# Design review: a minibinder for an exodeoxyribonuclease X-like domain protein

The site on this target, an exodeoxyribonuclease X-like C-terminal domain-containing protein from Lactobacillales, poses a problem of mixed chemistry. Hydrophobic side chains from helices and loops lie beside polar groups and exposed strand backbone, and a 63-residue helical binder has to accommodate both. Every structure and every effect on binding described here comes from computation, not experiment.

Target sequence: MQEVVERAEHSPISIIENLDMGSVQGQLQSIKKFQTIVNESLVEEQDYGVIPGTQKPTLLKPGAEKILMLLGLTSEYKVIDKVEDYDEGFFVYTVEASLYKNNQLITQGLGSANTKENRYKNQNAYTLQNTVLKMAKKRAQVDATLTVGSLSNVFTQDIEDIKDFNRREQMETMNSGDAGSMKVTFGKYKGQTLGEIFKQDKSYLEWLKDNAKKPEMKQAAEMVLNGTSDKQESSSRPKPEHKSPTKKQLEAIEDLFEKLSSVKQTSKQEILSENKIKDLNSLNTEQATRFIKKLQKDLDAAVADNMTEIAMTDNDLPF

Starting binder: SNQERIAELQAEQQALKRELAETQAALAASDDPKERKRLRKRISELEYRIGEITFQIIALAGQ

Modelled complex:
Amino acid sequence: MQEVVERAEHSPISIIENLDMGSVQGQLQSIKKFQTIVNESLVEEQDYGVIPGTQKPTLLKPGAEKILMLLGLTSEYKVIDKVEDYDEGFFVYTVEASLYKNNQLITQGLGSANTKENRYKNQNAYTLQNTVLKMAKKRAQVDATLTVGSLSNVFTQDIEDIKDFNRREQMETMNSGDAGSMKVTFGKYKGQTLGEIFKQDKSYLEWLKDNAKKPEMKQAAEMVLNGTSDKQESSSRPKPEHKSPTKKQLEAIEDLFEKLSSVKQTSKQEILSENKIKDLNSLNTEQATRFIKKLQKDLDAAVADNMTEIAMTDNDLPF
Amino acid sequence: SNQERIAELQAEQQALKRELAETQAALAASDDPKERKRLRKRISELEYRIGEITFQIIALAGQ
Repeated sequence: MQEVVERAEHSPISIIENLDMGSVQGQLQSIKKFQTIVNESLVEEQDYGVIPGTQKPTLLKPGAEKILMLLGLTSEYKVIDKVEDYDEGFFVYTVEASLYKNNQLITQGLGSANTKENRYKNQNAYTLQNTVLKMAKKRAQVDATLTVGSLSNVFTQDIEDIKDFNRREQMETMNSGDAGSMKVTFGKYKGQTLGEIFKQDKSYLEWLKDNAKKPEMKQAAEMVLNGTSDKQESSSRPKPEHKSPTKKQLEAIEDLFEKLSSVKQTSKQEILSENKIKDLNSLNTEQATRFIKKLQKDLDAAVADNMTEIAMTDNDLPF
Repeated sequence: SNQERIAELQAEQQALKRELAETQAALAASDDPKERKRLRKRISELEYRIGEITFQIIALAGQ
């Protein structure tokens, strides 16, 4: 079953309306003129990244959006394939981007992402479904954009295991849960999450926002301080044949309990009581997955509420 | 008409995209350095032609 995930609805002003398409030379000149405009309009480190050891710059999401705007293209996104393995905690999404001009389909692109990618190695897969879906959508957008005007000769998307590129992609898809669970790798709070640090020492997060060397740390600190939430609705129909939650599901639930306790001053027992759960092992794998999704939603809401409350009443650290 | 021309270009685009997918699969399966070089060259040629056709469709759709 395929559903529209997102539609971009504006029609940007096109700046390449005087193309000579009546001759081969006119077509080639128009493509080169477009490529020149793209090179002059895109900003390094914002719209594209240069990664040492590669021959082509890597197109980033903001760069793709600028190119679509320059051409007057609108976009539509659909999930065309998915794997949701709740027993193994393995989620894959394949998204199709469709580009339109004046309601005419121009081209399509494909993007896929999954919870076993190296960038997610140290994160719990059950908390990553929205992140992976957003990554698939971004990859589809860039793929479709690169087909236009022979931009594949100028930019690439195919870069793996390069730390700077993984960092920039991570920043593009980071949600509030990802931000709060990011650990500091140095200093007084080494090994603690930003969520934990926010509870203990908000001024350290403000210092990180302004002074951290790593851009992803700056963004994560800013997101925790601002309490941004980015939750999308999804549906699933897991099977009840599995009698106990998996070890990975139990780990995800415990991680969410710790985060919720940091933010809401709520005990594990209170959370269980509110959800009418006597014992986590009484859940089946389907019920455990639904509980994980609910806890993530509650965490995102609590982070947002605490940021609003701090702005109005209190500077203490919520997590 | 422009719509007939766009349809012709879209048919060519789809045929080239199929060949591109097949060529990419062949590259992923190949261990021969000479074959891999030929396949990468063909992939570049296909990507360039698909880009040209896509650009023509954009121009016609904007008229």

Each round edits the parent, meaning the best binder so far, and is judged against it.

## 1. Phe55Val and Ala61Val

Per the model, binding moves sharply downward after Phe55Val and Ala61Val. In the parent, the Phe55 ring sits among target Ile16, Leu19, Ser30, Ile31, Phe34 and Gly149, while Ala61 rests against target Gln104 near the end of the binder's second helix. The variant cannot be placed reliably. Valine may underfill the first site or crowd the second, and the pairing leaves the cause open.

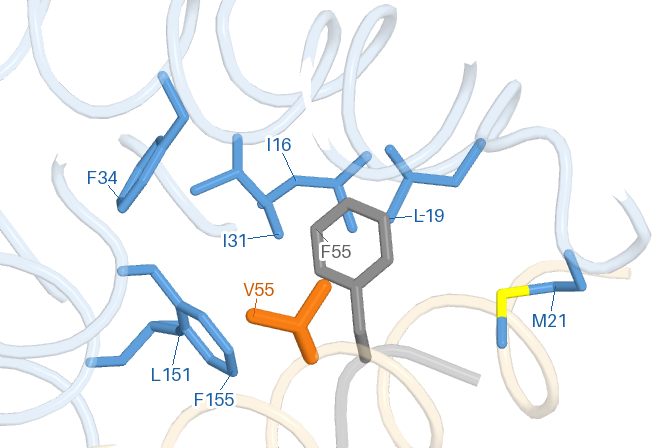
Phe55Val near target Ile16, Leu19, Ile31 and Phe34, with the old side chain gray, the new one orange and target residues blue. Dashes in these pictures mark polar contacts in a single prediction; the text counts only contacts that most of the models share.

## 2. Ala61Gly

Introducing Ala61Gly greatly decreases predicted affinity. Alanine touches target Gln104, and its backbone hydrogen-bonds to target Asn102. With glycine, no dependable binding mode emerges. Glycine could in principle keep that bond, so the likelier costs are the missing methyl group and a floppier helix end.

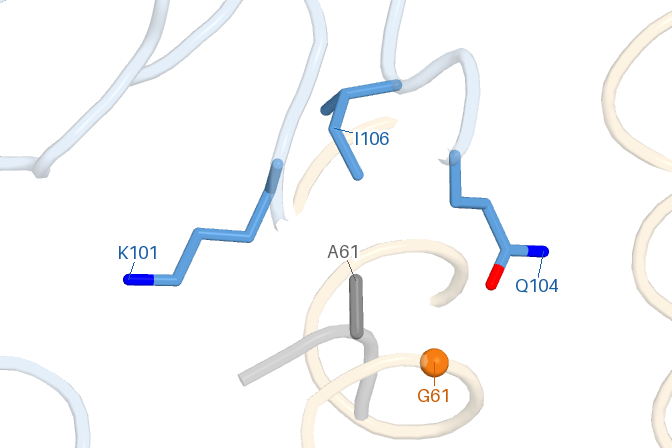
Ala61Gly with target Lys101, Gln104 and Ile106.

## 3. Phe55Tyr and Gly62Phe

Versus the parent, the Phe55Tyr/Gly62Phe variant is predicted to be much the weaker binder. Tyrosine brings a hydroxyl to the largely hydrophobic pocket around binder position 55. Phenylalanine adds a ring where Gly62 only grazes target Lys101 and Asn102. The variant's placement is uncertain, and either an unsatisfied hydroxyl or excess bulk could be responsible.

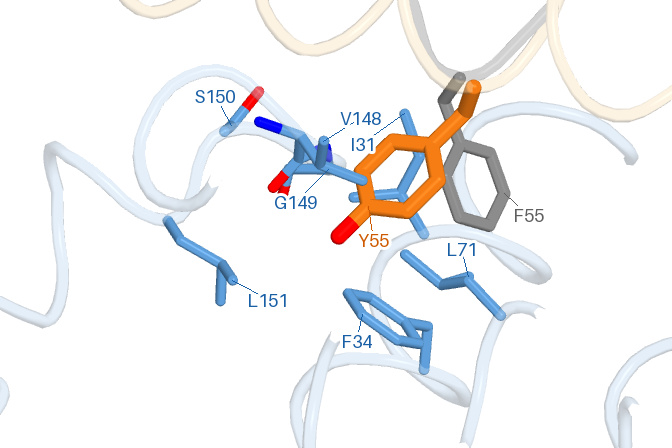
Phe55Tyr laid onto the parent's pose, with target Ile31, Phe34, Leu71 and Val148.

## 4. Gln56Phe

Variant Gln56Phe behaves as a compromised binder in the model. Gln56, on the second helix, lies against target Met21 and Gln27 and hydrogen-bonds to the latter. A phenyl ring cannot make that bond, which may explain the loss, although the modelled complex is too uncertain to show new contacts.

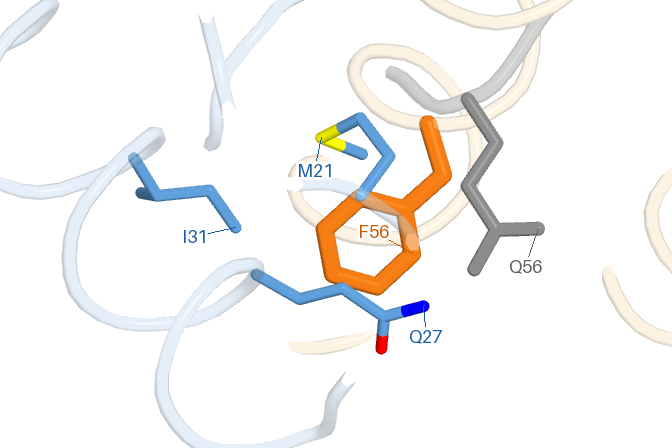
Gln56Phe with target Met21, Gln27 and Ile31.

## 5. Gly51Ser and Ile58Phe

As a result of Gly51Ser and Ile58Phe, predicted affinity is lost. Binder Gly51 skims target Thr147, Gly149 and Ser150, and Ile58 nestles against target Lys101, Ile106 and Val148. Both edits add volume to the second helix's binding face, and no reliable complex results. Crowding is plausible at either position.

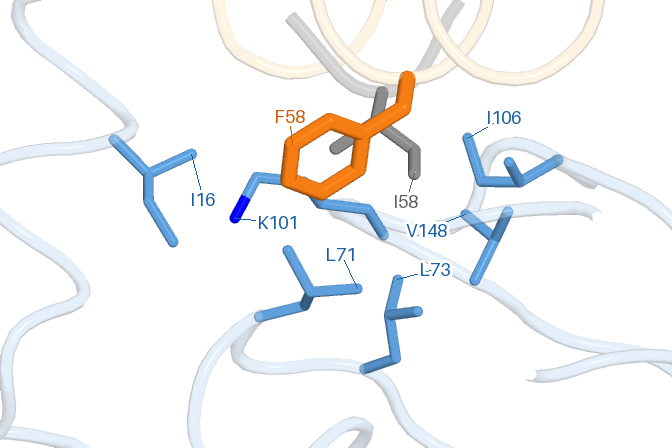
Ile58Phe with target Ile16, Leu71, Lys101, Ile106 and Val148.

## 6. Glu47Gln and Gly51Pro

Modelled binding falls steeply after Glu47Gln and Gly51Pro. Glu47 leans on target Ser152, and glutamine keeps its size while removing its charge. Proline replaces the glycine facing the target loop around Gly149. The model finds no convincing fit. Because proline disrupts helices, it is the likelier cause, though it is not tested alone.

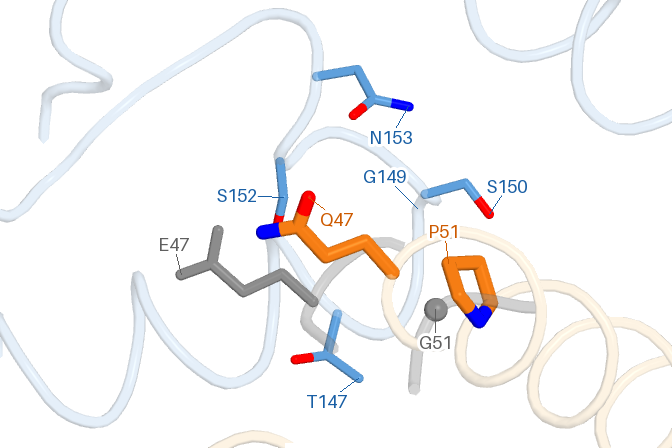
Gly51Pro and Glu47Gln with target Thr147, Gly149, Ser150 and Ser152.

## 7. Glu52Leu

Introducing Glu52Leu increases predicted affinity, and the variant becomes the parent. Glu52 holds a charged side chain against hydrophobic target Ile31. Leucine keeps that contact and also reaches target Gln27, probably a better match for this helical surface. The gain comes even though binder Gln13 and Tyr48 lose hydrogen bonds to target Ile106 and Ser150, respectively, and Glu47 leaves target Ser152.

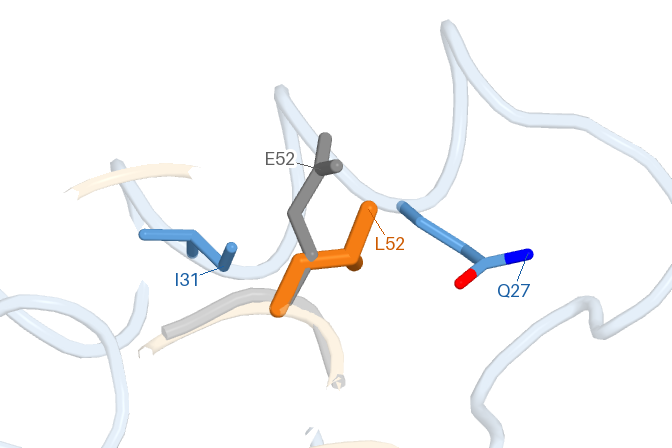
Glu52Leu with target Gln27 and Ile31, the old binder laid onto the new pose.

## 8. Ile58Leu

Versus the parent, the Ile58Leu variant is predicted to be the stronger binder, and it is carried forward. Both side chains touch target Ile16, Lys101 and Ile106, but leucine trades target Val148 for Leu71. Size and hydrophobicity are unchanged, so branching farther from the backbone probably suits the pocket or the helix better. Binder Gln13 also switches its hydrogen bond from target Thr107 back to the Ile106 backbone.

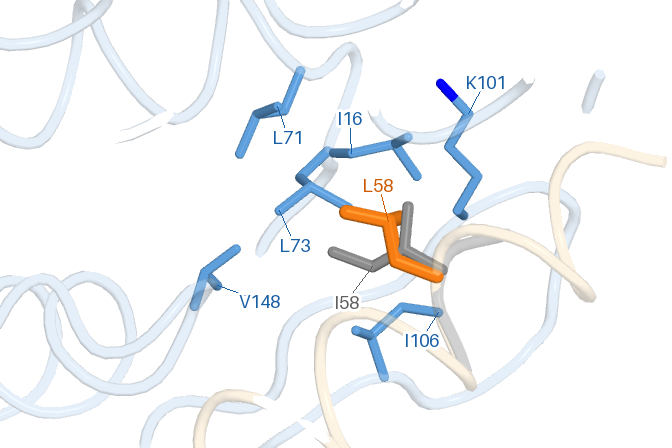
Ile58Leu with target Ile16, Leu71, Lys101, Ile106 and Val148.

## 9. Lys17Met and Tyr48Phe

Variant Lys17Met/Tyr48Phe is modelled as an improved binder, and both edits are kept. On the first helix, Lys17 hydrogen-bonds to target Thr107 and the Gln108 backbone, whereas methionine merely brushes that area. Tyr48 contacts target Leu28, Ser150 and Asn153. Phenylalanine retains Leu28 and makes a backbone hydrogen bond to Ser150. Shedding polar groups may make burial cheaper, but neither edit can be credited separately.

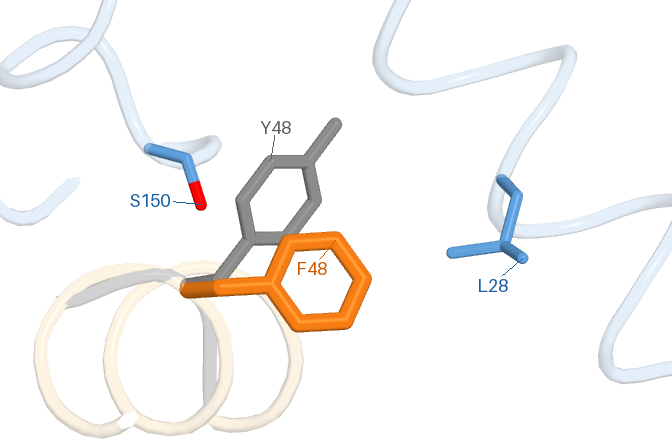
Tyr48Phe with target Leu28 and Ser150, the old binder laid onto the new pose.

## 10. Leu16Thr and Ser44Lys

With Leu16Thr and Ser44Lys, predicted affinity is gained, and this variant takes over as parent. Binder position 16 has no consistent target contact before or after. Ser44 has none either, and Lys44 only just reaches target Asn153, so direct contacts do not explain the gain.

Elsewhere, binder Arg42 forms a salt bridge with target Asp300, and Glu45 settles against target Asp300 and Ala301. Binder Phe48 gives up target Leu28 and its bond to Ser150, and now lies against Ser150, Asn153, Ala304, Met307 and Thr308. Engaging this C-terminal target helix may account for the improvement.

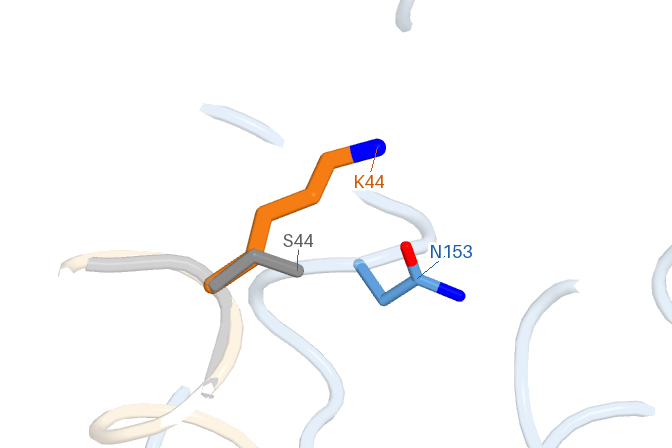
Ser44Lys with target Asn153, the old binder laid onto the new pose.

## 11. Phe48Leu

Per the model, binding moves neither appreciably up nor down after Phe48Leu, so the parent stays. Leucine keeps target Ala304 and Met307, and exchanges Ser150, Asn153 and Thr308 for Leu28 and Val303. This patch appears to accept an aliphatic side chain about as readily as a phenyl ring.

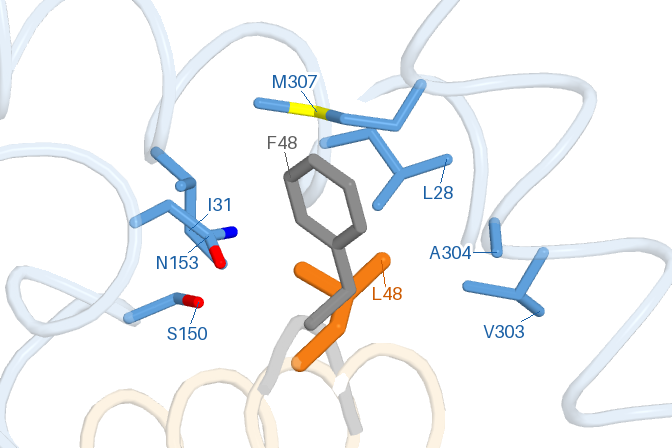
Phe48Leu with target Leu28, Asn153, Val303, Ala304 and Met307.

## 12. Gln14Glu and Ile57Phe

Introducing Gln14Glu and Ile57Phe greatly lowers predicted affinity. Glutamate loses the faint contact of Gln14 with target Gln108. Phe57 still touches target Ile106, as isoleucine does, but the binder shifts. Binder Leu58 and Ala61 pick up target Leu73 and Lys101, respectively, while Gln10 loses its hydrogen bond to the target Leu105 backbone, and Arg42 and Glu45 disengage from target Asp300. The larger ring may pry the binder out of position, though the added charge could also contribute.

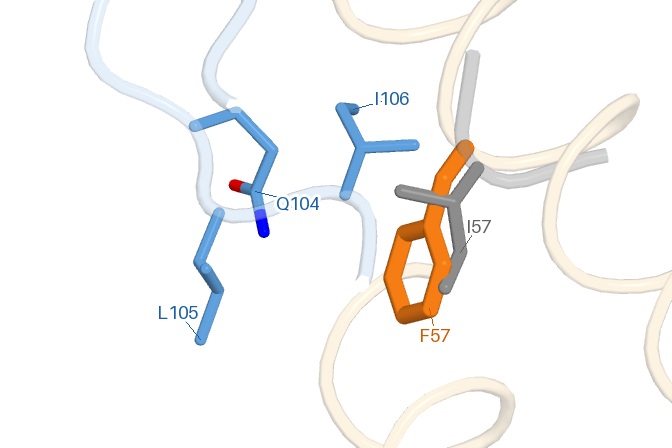
Ile57Phe with target Gln104, Leu105 and Ile106.

## 13. Phe48Trp and Leu58Asp

Versus the parent, the Phe48Trp/Leu58Asp variant is expected to bind far more weakly. Tryptophan enlarges the ring facing target Ala304 and Met307. Aspartate puts a charge where leucine meets target Ile16, Leu71 and Ile106. No trustworthy arrangement is found. Burying a carboxylate is the more obvious penalty, but the pair cannot show whether tryptophan is tolerated.

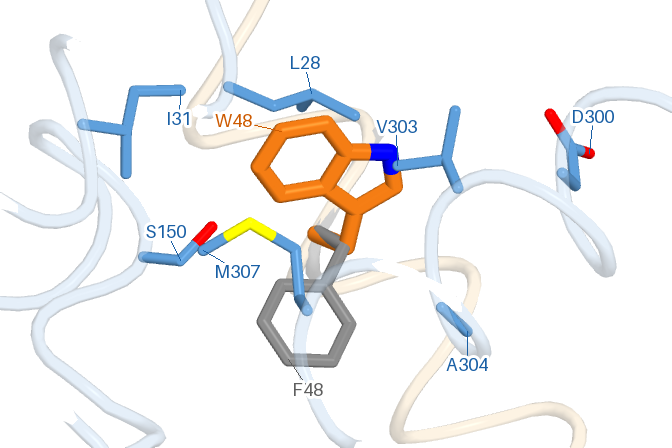
Phe48Trp laid onto the parent's pose, with target Leu28, Val303, Ala304 and Met307.

## 14. Gln13Arg and Phe48Leu

Variant Gln13Arg/Phe48Leu behaves as a poorer binder in the model. Leu48 contacts target Val303, Ala304 and Met307. Because that edit alone is roughly neutral in round 11, suspicion falls on Arg13, which rests on target Thr107 and lacks glutamine's hydrogen bond to the Ile106 backbone. New interactions elsewhere, including a salt bridge from binder Arg40 to target Glu169, evidently do not compensate.

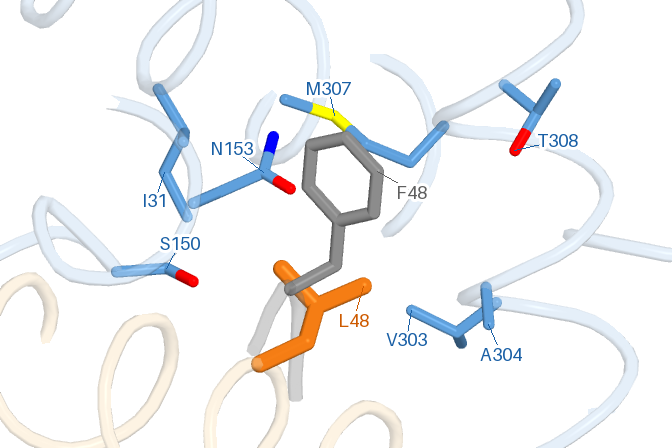
Phe48Leu with target Ser150, Val303, Ala304 and Met307.

## The resulting design

The best design is the round 10 variant, carrying Leu16Thr, Lys17Met, Ser44Lys, Tyr48Phe, Glu52Leu and Ile58Leu. It is predicted to bind far better than the start, with a confidently modelled interface, although binder Arg5 sits near the like-charged target Lys259.

Final binder: SNQERIAELQAEQQATMRELAETQAALAASDDPKERKRLRKRIKELEFRIGLITFQILALAGQ

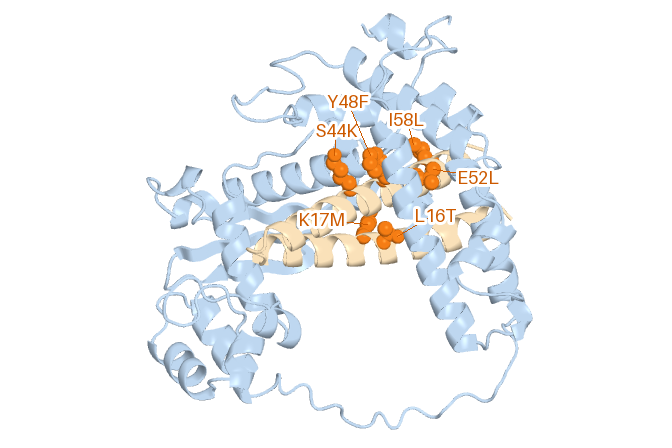
The final complex, with the target pale blue, the binder pale orange and side chains that differ from the start as orange spheres.

## What this target wants

The predictions favor a hydrophobic face on the binder's second helix: Phe55 among target Ile16, Leu19, Ile31 and Phe34, leucine at 52 against target Ile31, and leucine at 58 reaching target Leu71. Binder position 48 can be phenylalanine or leucine beside target Ala304 and Met307.

Around that face, they favor keeping polar partners. Binder Gln10 and Gln13 hydrogen-bond to the target strand's backbone, Gln56 pairs with target Gln27, and Arg42 and Arg49 form salt bridges with target Asp300. Alanine is preferred at binder position 61.

The clearest binder substitutions to avoid are glycine at 61 and phenylalanine at 56, followed by arginine at 13. Paired edits give less certain warnings against replacing Gly51 or Phe55, adding bulk at 57, 58, 61 or 62, and placing a charge at 58.